Target, a cytoplasmic protein from Bacillales: MNSYDDKVRNRVKRMEGQLRGILKMMDEGKDCKDVITQLSAVRSGVDRSIGLIVSQNLIECIQNANGDEEALNESVQEAVNLFVKSR

Starting design, a 93-residue minibinder: SEEAVAELERLIRELGELAEEHAVADAAKDAEALIRLTEDYKRKMVAAARVLGRIDMSNEDRLEILTELLVQLQKLNDLKNAVIREKEEEANN

Predicted structure:
């Protein structure tokens, strides 16, 4: 079940505002280096949002392992590998 | 849970040291070192995640720490793969 808390949603909302600001900079003819810098900041925010979603799933894995260290190690390793590789 | 906090602090310090070693290996384009350091980082990040489950803290704080570690691992993995691809292209030319 995918329930997204306010932390992830607020980061996505912040990036939405950043993108609108970037469009305004383009309309105003701002220097391309300034536009690229802002786009790079958005990309970093996307990477962080993905990491946050993966972290939320890892916390669920930890809570669901119920003390079984072997099952926890496998679940955490698999989740980390899947998200890193699926890029 | 005072032992778990100390263990987490040690793991975080060691992860920082691995990231520094990774940066040196990346500058040297040392693919073998990058592979080893990226795997070592992953193992320690998994260990840190386990320790975070044992510490009395908010889930919000756990999320912040895990997210920072995962973003860093992703970056290290991307850098490693870039060097591997560059070396493979050189060998094929």

The binder's second and third helices face a mostly helical site. There the target offers hydrophobic side chains, including Leu52, Leu58, Ile59, Val76 and Val80, polar ones such as Ser55 and Glu69, and a terminal loop from Val84 to Arg87. Every structure and change in binding below is computed, and none has been checked by measurement.

Each round makes one or two swaps in the baseline, the best design so far. Residues belong to the binder unless marked as the target's.

## Round 1

Problem: Thr67 hydrogen-bonds to target Ser55 and touches target Arg48 and Leu52, while Leu73 meets target Val84. True or false: p.Thr67Asn with p.Leu73Tyr is predicted to cost binding.

Solution: True, so the baseline stays. The variant cannot be placed reliably on the target, leaving no contacts to explain the loss or single out either swap.

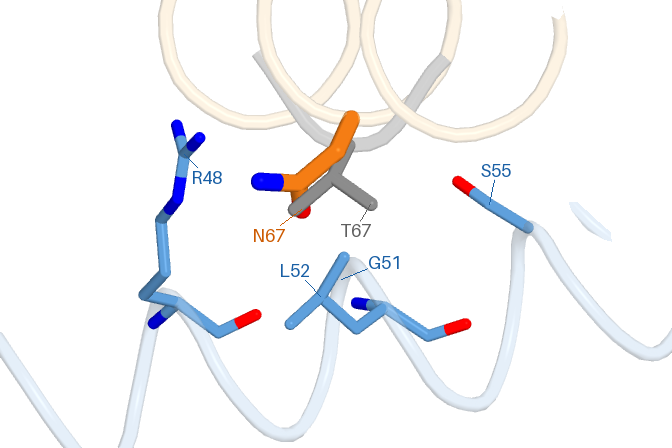
The p.Thr67Asn swap, old side chain gray and new orange, with target Arg48, Leu52 and Ser55 in blue. Only one of the repeated predictions is pictured each time, with dashes for its possible hydrogen bonds; only those that persist from model to model count as bonds in the text.

## Round 2

Problem: Ala49 grazes target Ile62 and Val76, and Arg62 rests on target Ile59. How does p.Ala49Val with p.Arg62Trp stack up against the baseline on predicted binding?

Solution: Roughly level. Val49 meets target Val76 and Trp62 adds target Ile62, but Arg50 leaves target Leu72, perhaps offsetting the gains.

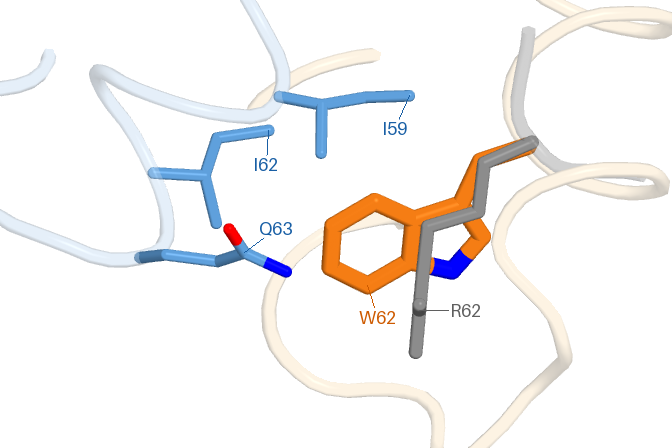
The p.Arg62Trp swap beside target Ile59, Ile62 and Gln63.

## Round 3

Problem: Gln74 lies against target Arg87. Is p.Gln74Trp predicted to make a poorer binder than the baseline?

Solution: No, an equivalent one. The large ring adds target Asp47 and Phe83, so extra contact here seems to count for little.

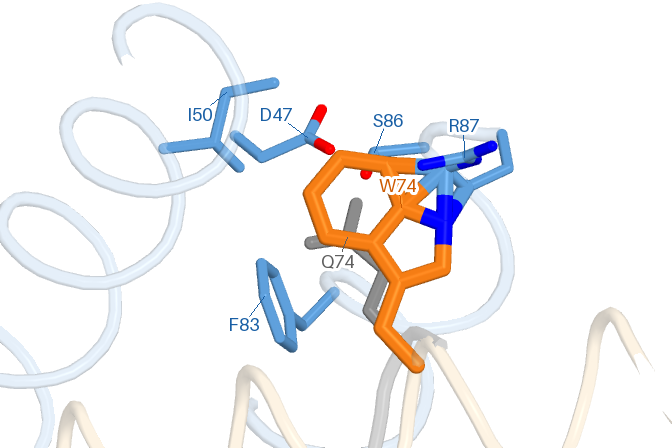
The p.Gln74Trp swap near target Asp47, Phe83 and Arg87.

## Round 4

Problem: Lys42 touches target Val80 and hydrogen-bonds to target Asn81; Arg50 forms a salt bridge with target Glu69 and touches target Leu72. Could you say whether p.Lys42His with p.Arg50Tyr is favourable for modelled binding?

Solution: It is neutral. His42 keeps only target Val80, while Tyr50 retains both partners, trading the salt bridge for a hydrogen bond. Neither positive charge appears essential.

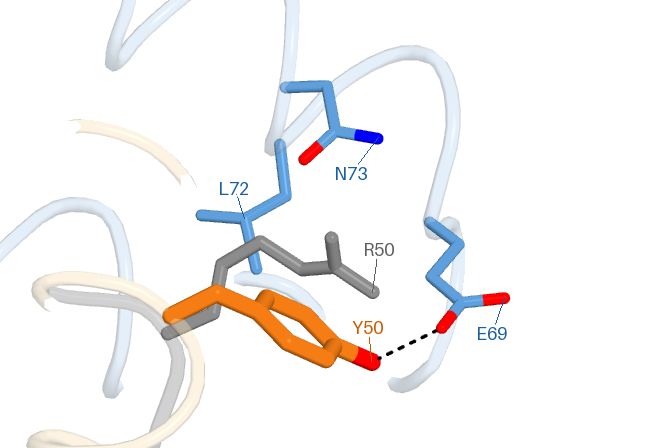
The p.Arg50Tyr swap with target Glu69, Leu72 and Asn73.

## Round 5

Problem: Met45 contacts target Val80, and Gln74 target Arg87. True or false: p.Met45Phe with p.Gln74Asp would weaken predicted binding.

Solution: False; it is retained. Phe45 adds target Leu58, while Asp74 touches target Phe83 and sits near the like charge of target Asp47. Packing and repulsion may cancel.

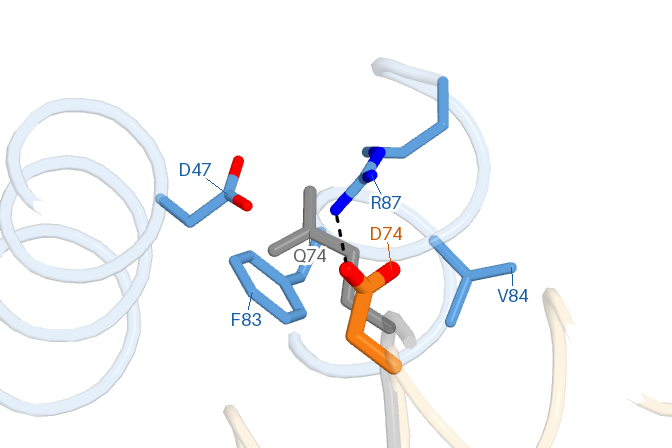
The p.Gln74Asp swap near target Asp47, Phe83 and Arg87.

## Round 6

Problem: Asn59 skims target Ile59 and Gln63, and Glu64 has no lasting target partner. Where does p.Asn59Tyr with p.Glu64Tyr stand on computed binding?

Solution: About level with the baseline. Tyr59 settles on target Ile59 and Leu63 reaches target Lys7, but Tyr64 finds no steady partner. The rings probably bury little surface.

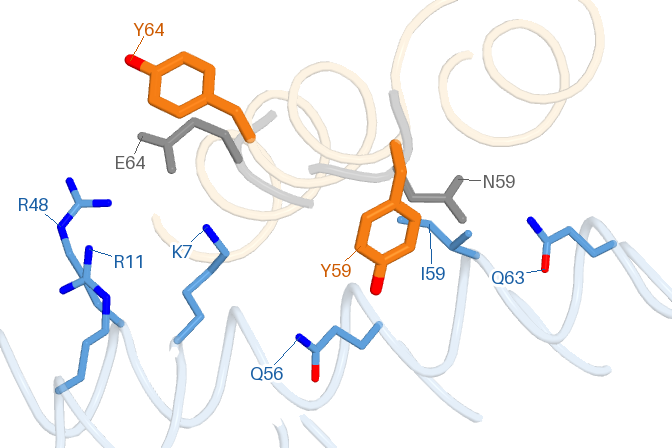
The p.Asn59Tyr and p.Glu64Tyr swaps with target Lys7, Arg48, Ile59 and Gln63.

## Round 7

Problem: Arg62 leans on target Ile59. Is the p.Arg62Lys variant expected to bind more poorly than the baseline?

Solution: No, about equally. Lysine keeps that contact, likely because both residues offer a long hydrocarbon stem.

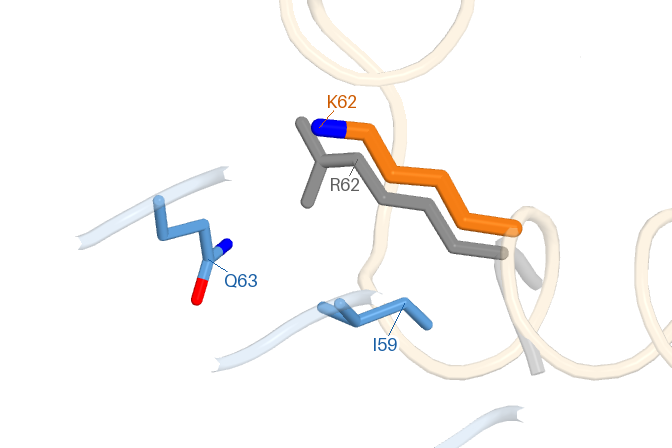
The p.Arg62Lys swap beside target Ile59 and Gln63.

## Round 8

Problem: Leu70 touches target Val54 and Ser55, and Asp78 forms a salt bridge with target Arg87. Is p.Leu70Met with p.Asp78Leu a favourable change for predicted binding?

Solution: Neither favourable nor harmful. Met70 reaches target Val54, Leu58, Val80 and Phe83, and Leu78 rests against target Arg87. Broader packing may compensate for the missing charge pair.

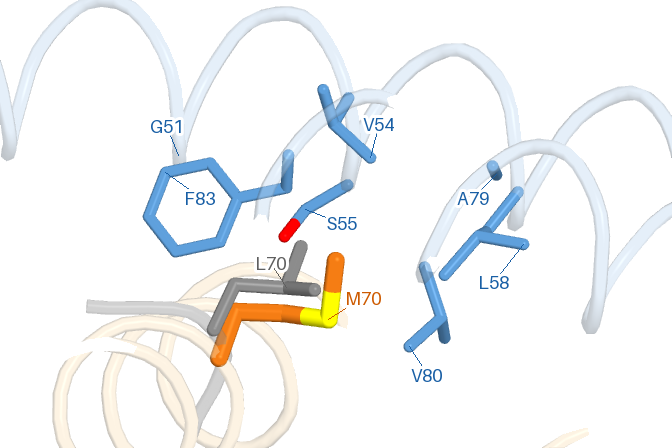
The p.Leu70Met swap among target Val54, Leu58, Val80 and Phe83.

## Round 9

Problem: Leu66 sits against target Leu58. True or false: p.Leu66Trp is predicted to give up some binding.

Solution: True, modelled binding falls. No dependable arrangement of the complex emerges, so contacts cannot explain it, though tryptophan may be too bulky here.

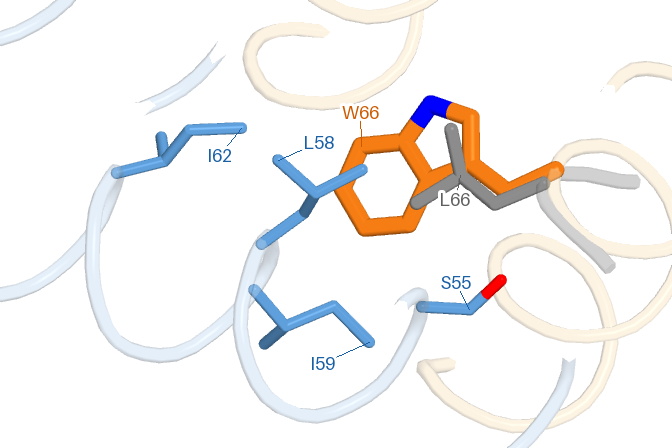
The p.Leu66Trp swap with target Ser55, Leu58, Ile59 and Ile62.

## Round 10

Problem: Arg50 pairs with target Glu69 and touches target Leu72. How does p.Arg50His compare with the baseline on predicted binding?

Solution: Roughly level. His50 touches target Leu72 and Asn73, and its hydrogen bond to the latter may substitute for the salt bridge. The starting design remains the baseline.

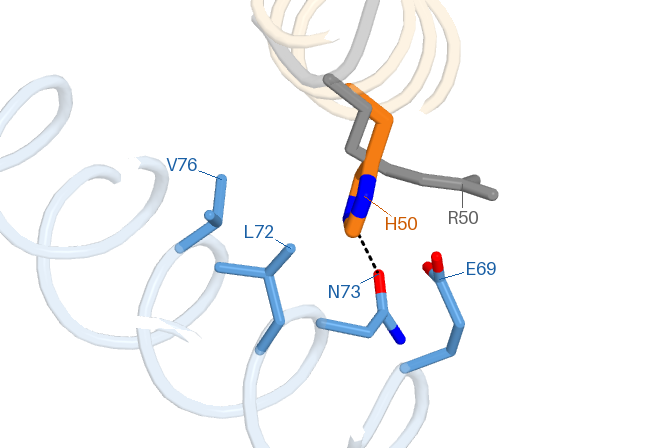
The p.Arg50His swap near target Glu69, Leu72 and Asn73.

## Round 11

Problem: Ala49 only brushes target Ile62 and Val76, while Leu63 contacts target Leu52, Ser55, Gln56 and Ile59. Does p.Ala49Val with p.Leu63Gln make a poorer predicted binder?

Solution: No, a far better one, and it becomes the baseline. Val49 nestles against target Leu58, Ile62 and Val76. Gln63 hydrogen-bonds to target Ser55 and the backbone of target Leu52 while still touching target Ile59. Fuller hydrophobic packing and new polar bonds plausibly outweigh the losses, which include Glu60's salt bridge to target Lys7. Neither swap is tested alone, and Val49 brings no gain alongside Trp62 in round 2.

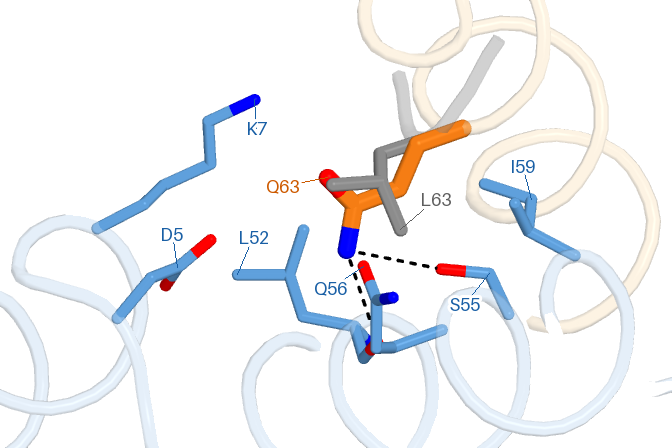
The p.Leu63Gln swap among target Lys7, Leu52, Ser55 and Ile59.

## Round 12

Problem: Val46 touches target Val76 and Gln77, and Val49 target Leu58, Ile62 and Val76. Could you say whether p.Val46Asn with p.Val49Trp favours computed binding?

Solution: No, it is strongly unfavourable. Asn46 hydrogen-bonds to target Gln77 but gives up its packing, and Trp49 misses target Leu58. Arg50's salt bridge and Gln63's bond to target Ser55 also go. The ring may displace the helices, though either swap could be responsible.

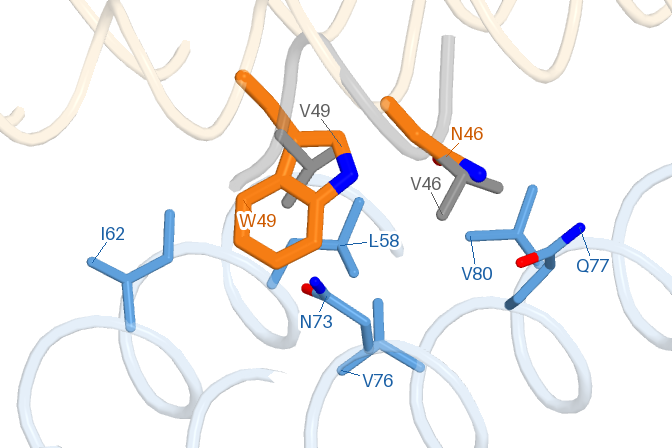
The p.Val49Trp and p.Val46Asn swaps with target Leu58, Ile62, Val76 and Gln77.

## Round 13

Problem: Leu66 now contacts target Ser55 and Leu58. True or false: p.Leu66Tyr would reduce predicted binding.

Solution: True, and by a large margin. Tyr66 adds target Ile59 and Ile62, but Val49 loses target Ile62, Leu70 loses target Ser55, and Gln63 no longer hydrogen-bonds to that serine. Together with round 9, this suggests that a ring here crowds its neighbours.

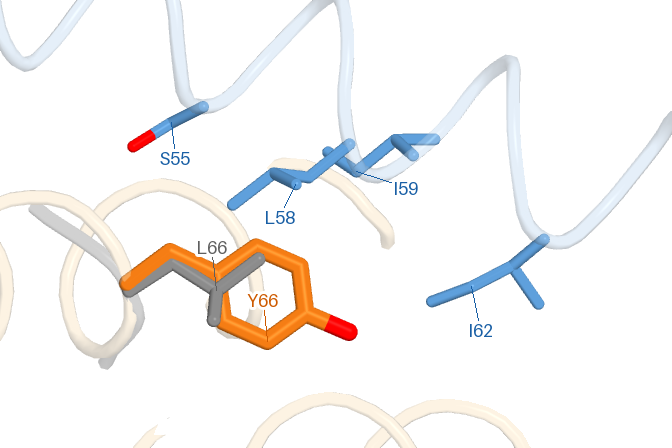
The p.Leu66Tyr swap beside target Ser55, Leu58, Ile59 and Ile62.

## Round 14

Problem: Arg50 forms a salt bridge with target Glu69 and touches target Leu72 and Asn73. How does p.Arg50Val stack up against the baseline on modelled binding?

Solution: Ahead of it, and the swap is kept. Val50 fits against all three residues, and Arg54 now reaches target Glu69. Since tyrosine and histidine give no gain in earlier backgrounds, the benefit may come from a compact side chain that leaves room for Arg54.

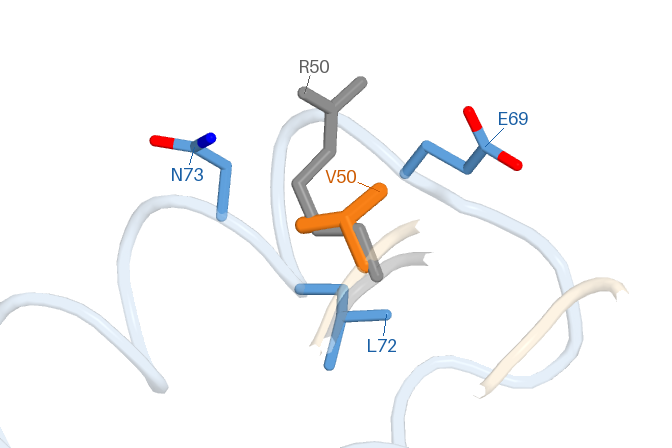
The p.Arg50Val swap with target Glu69, Leu72 and Asn73.

## Round 15

Problem: Lys42 touches target Val80 and hydrogen-bonds to target Asn81; Val46 meets target Val76, Gln77 and Val80. Is p.Lys42Ile with p.Val46Gln predicted to bind more poorly?

Solution: No, equivalently. Ile42 merely grazes target Val80 and Val84, and Gln46 keeps target Val76 and Gln77. The lysine's hydrogen bond again looks dispensable.

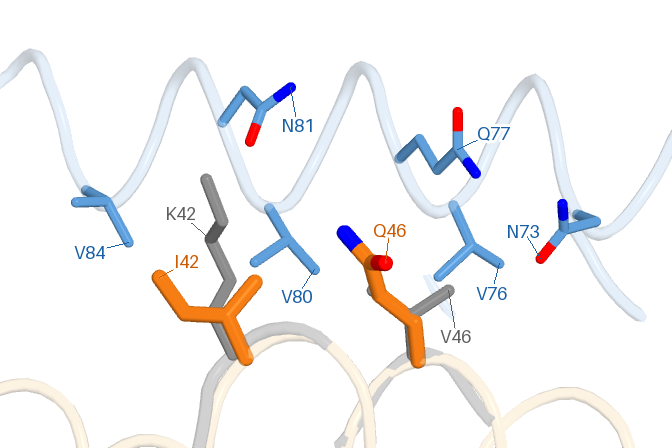
The p.Val46Gln and p.Lys42Ile swaps near target Val76, Gln77, Val80 and Asn81.

## Round 16

Problem: Met45 rests on target Val80, and Leu70 on target Val54, Ser55, Leu58 and Phe83. Would you call p.Met45Phe with p.Leu70Tyr favourable for predicted binding?

Solution: Yes, and both swaps enter the baseline. Phe45 spans target Leu58 and Val80, while Tyr70 covers target Gly51, Val54, Phe83 and Val84. Asn77 gains a hydrogen bond to the backbone of target Lys85, though Lys42 and Gln63 lose theirs to target Asn81 and Ser55. The rings may fill the hydrophobic surface together; this round cannot divide the credit.

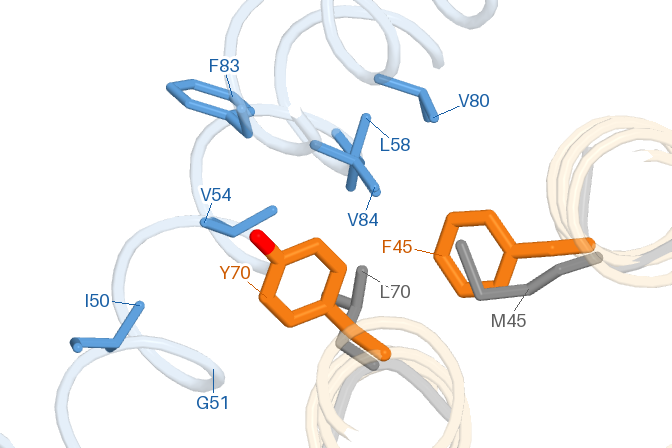
The p.Leu70Tyr and p.Met45Phe swaps among target Gly51, Val54, Leu58, Val80 and Phe83.

## Round 17

Problem: Binder Leu52 makes no steady target contact. Gln63 hydrogen-bonds to target Lys7 and the backbone of target Leu52, and touches target Ile59. True or false: p.Leu52Met with p.Gln63Lys would cost computed binding.

Solution: True, a great deal. Met52 still has no partner, and Lys63 lands on distant target Val84, implying that the binder sits differently. Lysine cannot accept hydrogen bonds as glutamine does and may repel target Lys7, although its effect is not isolated.

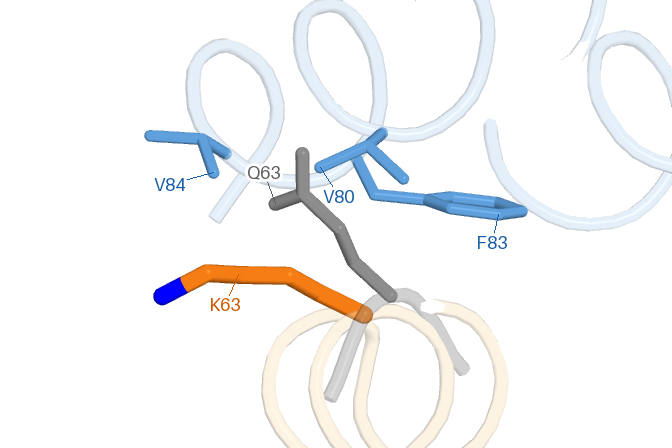
The p.Gln63Lys swap, with the old binder laid onto the new pose, near target Val80, Phe83 and Val84.

## Round 18

Problem: Tyr70 covers target Gly51, Val54, Phe83 and Val84. Where does p.Tyr70Ser stand against the baseline on predicted binding?

Solution: Behind it. Ser70 keeps only target Val54, and backbone hydrogen bonds involving target Leu52, Ser55 and Lys85 disappear. The large side chain probably both fills space and steadies the surrounding interface.

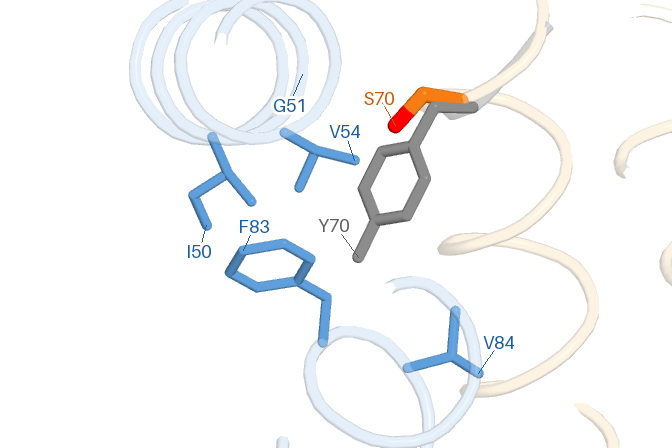
The p.Tyr70Ser swap with target Gly51, Val54, Phe83 and Val84.

## Round 19

Problem: Leu66 now only skims target Ser55, Leu58 and Ile59. Asn77 touches target Val84 and hydrogen-bonds to the backbone of target Lys85. Is p.Leu66Ile with p.Asn77Lys expected to give a poorer binder?

Solution: Yes, a poorer one. Ile66 meets target Ser55, and Lys77 keeps both loop partners. Elsewhere, some contacts form while others go, including Val50's with target Glu69. Isoleucine's branching or lysine's charge beside a basic loop could be responsible, but the contacts do not settle it.

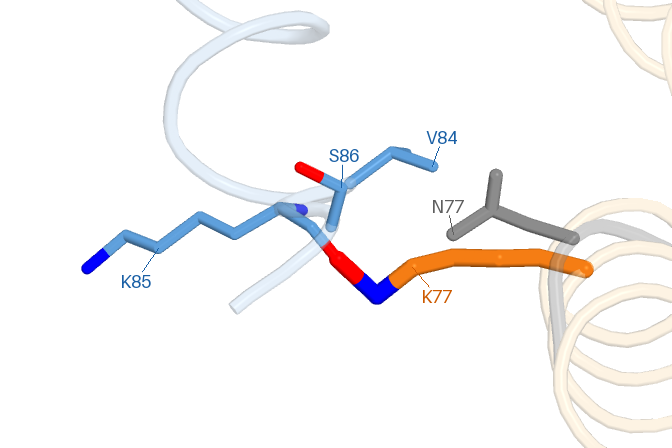
The p.Asn77Lys swap beside target Val84, Lys85 and Ser86.

## The best design and what the target favours

The round 16 design ranks highest, with predicted binding far better than the start's. It carries p.Met45Phe, p.Ala49Val, p.Arg50Val, p.Leu63Gln and p.Leu70Tyr.

Final design: SEEAVAELERLIRELGELAEEHAVADAAKDAEALIRLTEDYKRKFVAAVVVLGRIDMSNEDRQEILTELYVQLQKLNDLKNAVIREKEEEANN

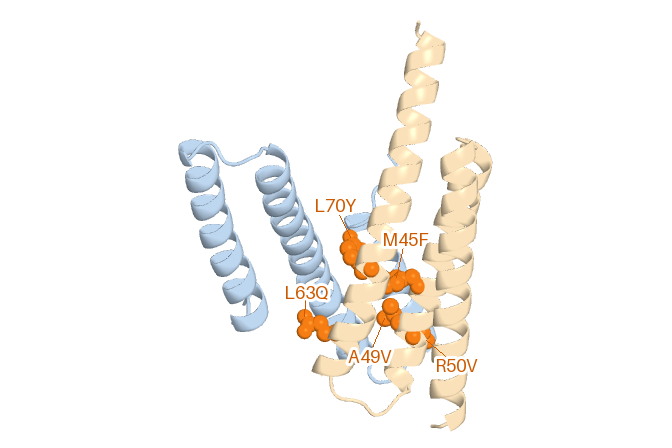
The whole final complex, target pale blue and binder pale orange, with side chains that differ from the start as orange spheres.

On the binder's second helix, the predictions favour hydrophobic side chains sized to their places: Phe45 over target Leu58 and Val80, Val49 against target Leu58, Ile62 and Val76, and compact Val50, with Arg54 supplying the salt bridge to target Glu69. On the third, they favour neutral hydrogen-bonding residues, Gln63 and Thr67, around target Leu52 and Ser55, along with leucine at 66, a large ring at 70 and Asn77 against the target's loop. Support for the choices at 45, 49, 63, 67 and 77 comes only from paired swaps.

Positions 42, 59, 62, 64, 74 and 78 tolerate the swaps tried, without predicted gain. The predictions argue against rings at 66 and a small polar residue at 70. They also disfavour the pairs containing Trp49, Lys63, Asn67 or Lys77. Added bulk appears to help only where it leaves the neighbouring contacts largely intact.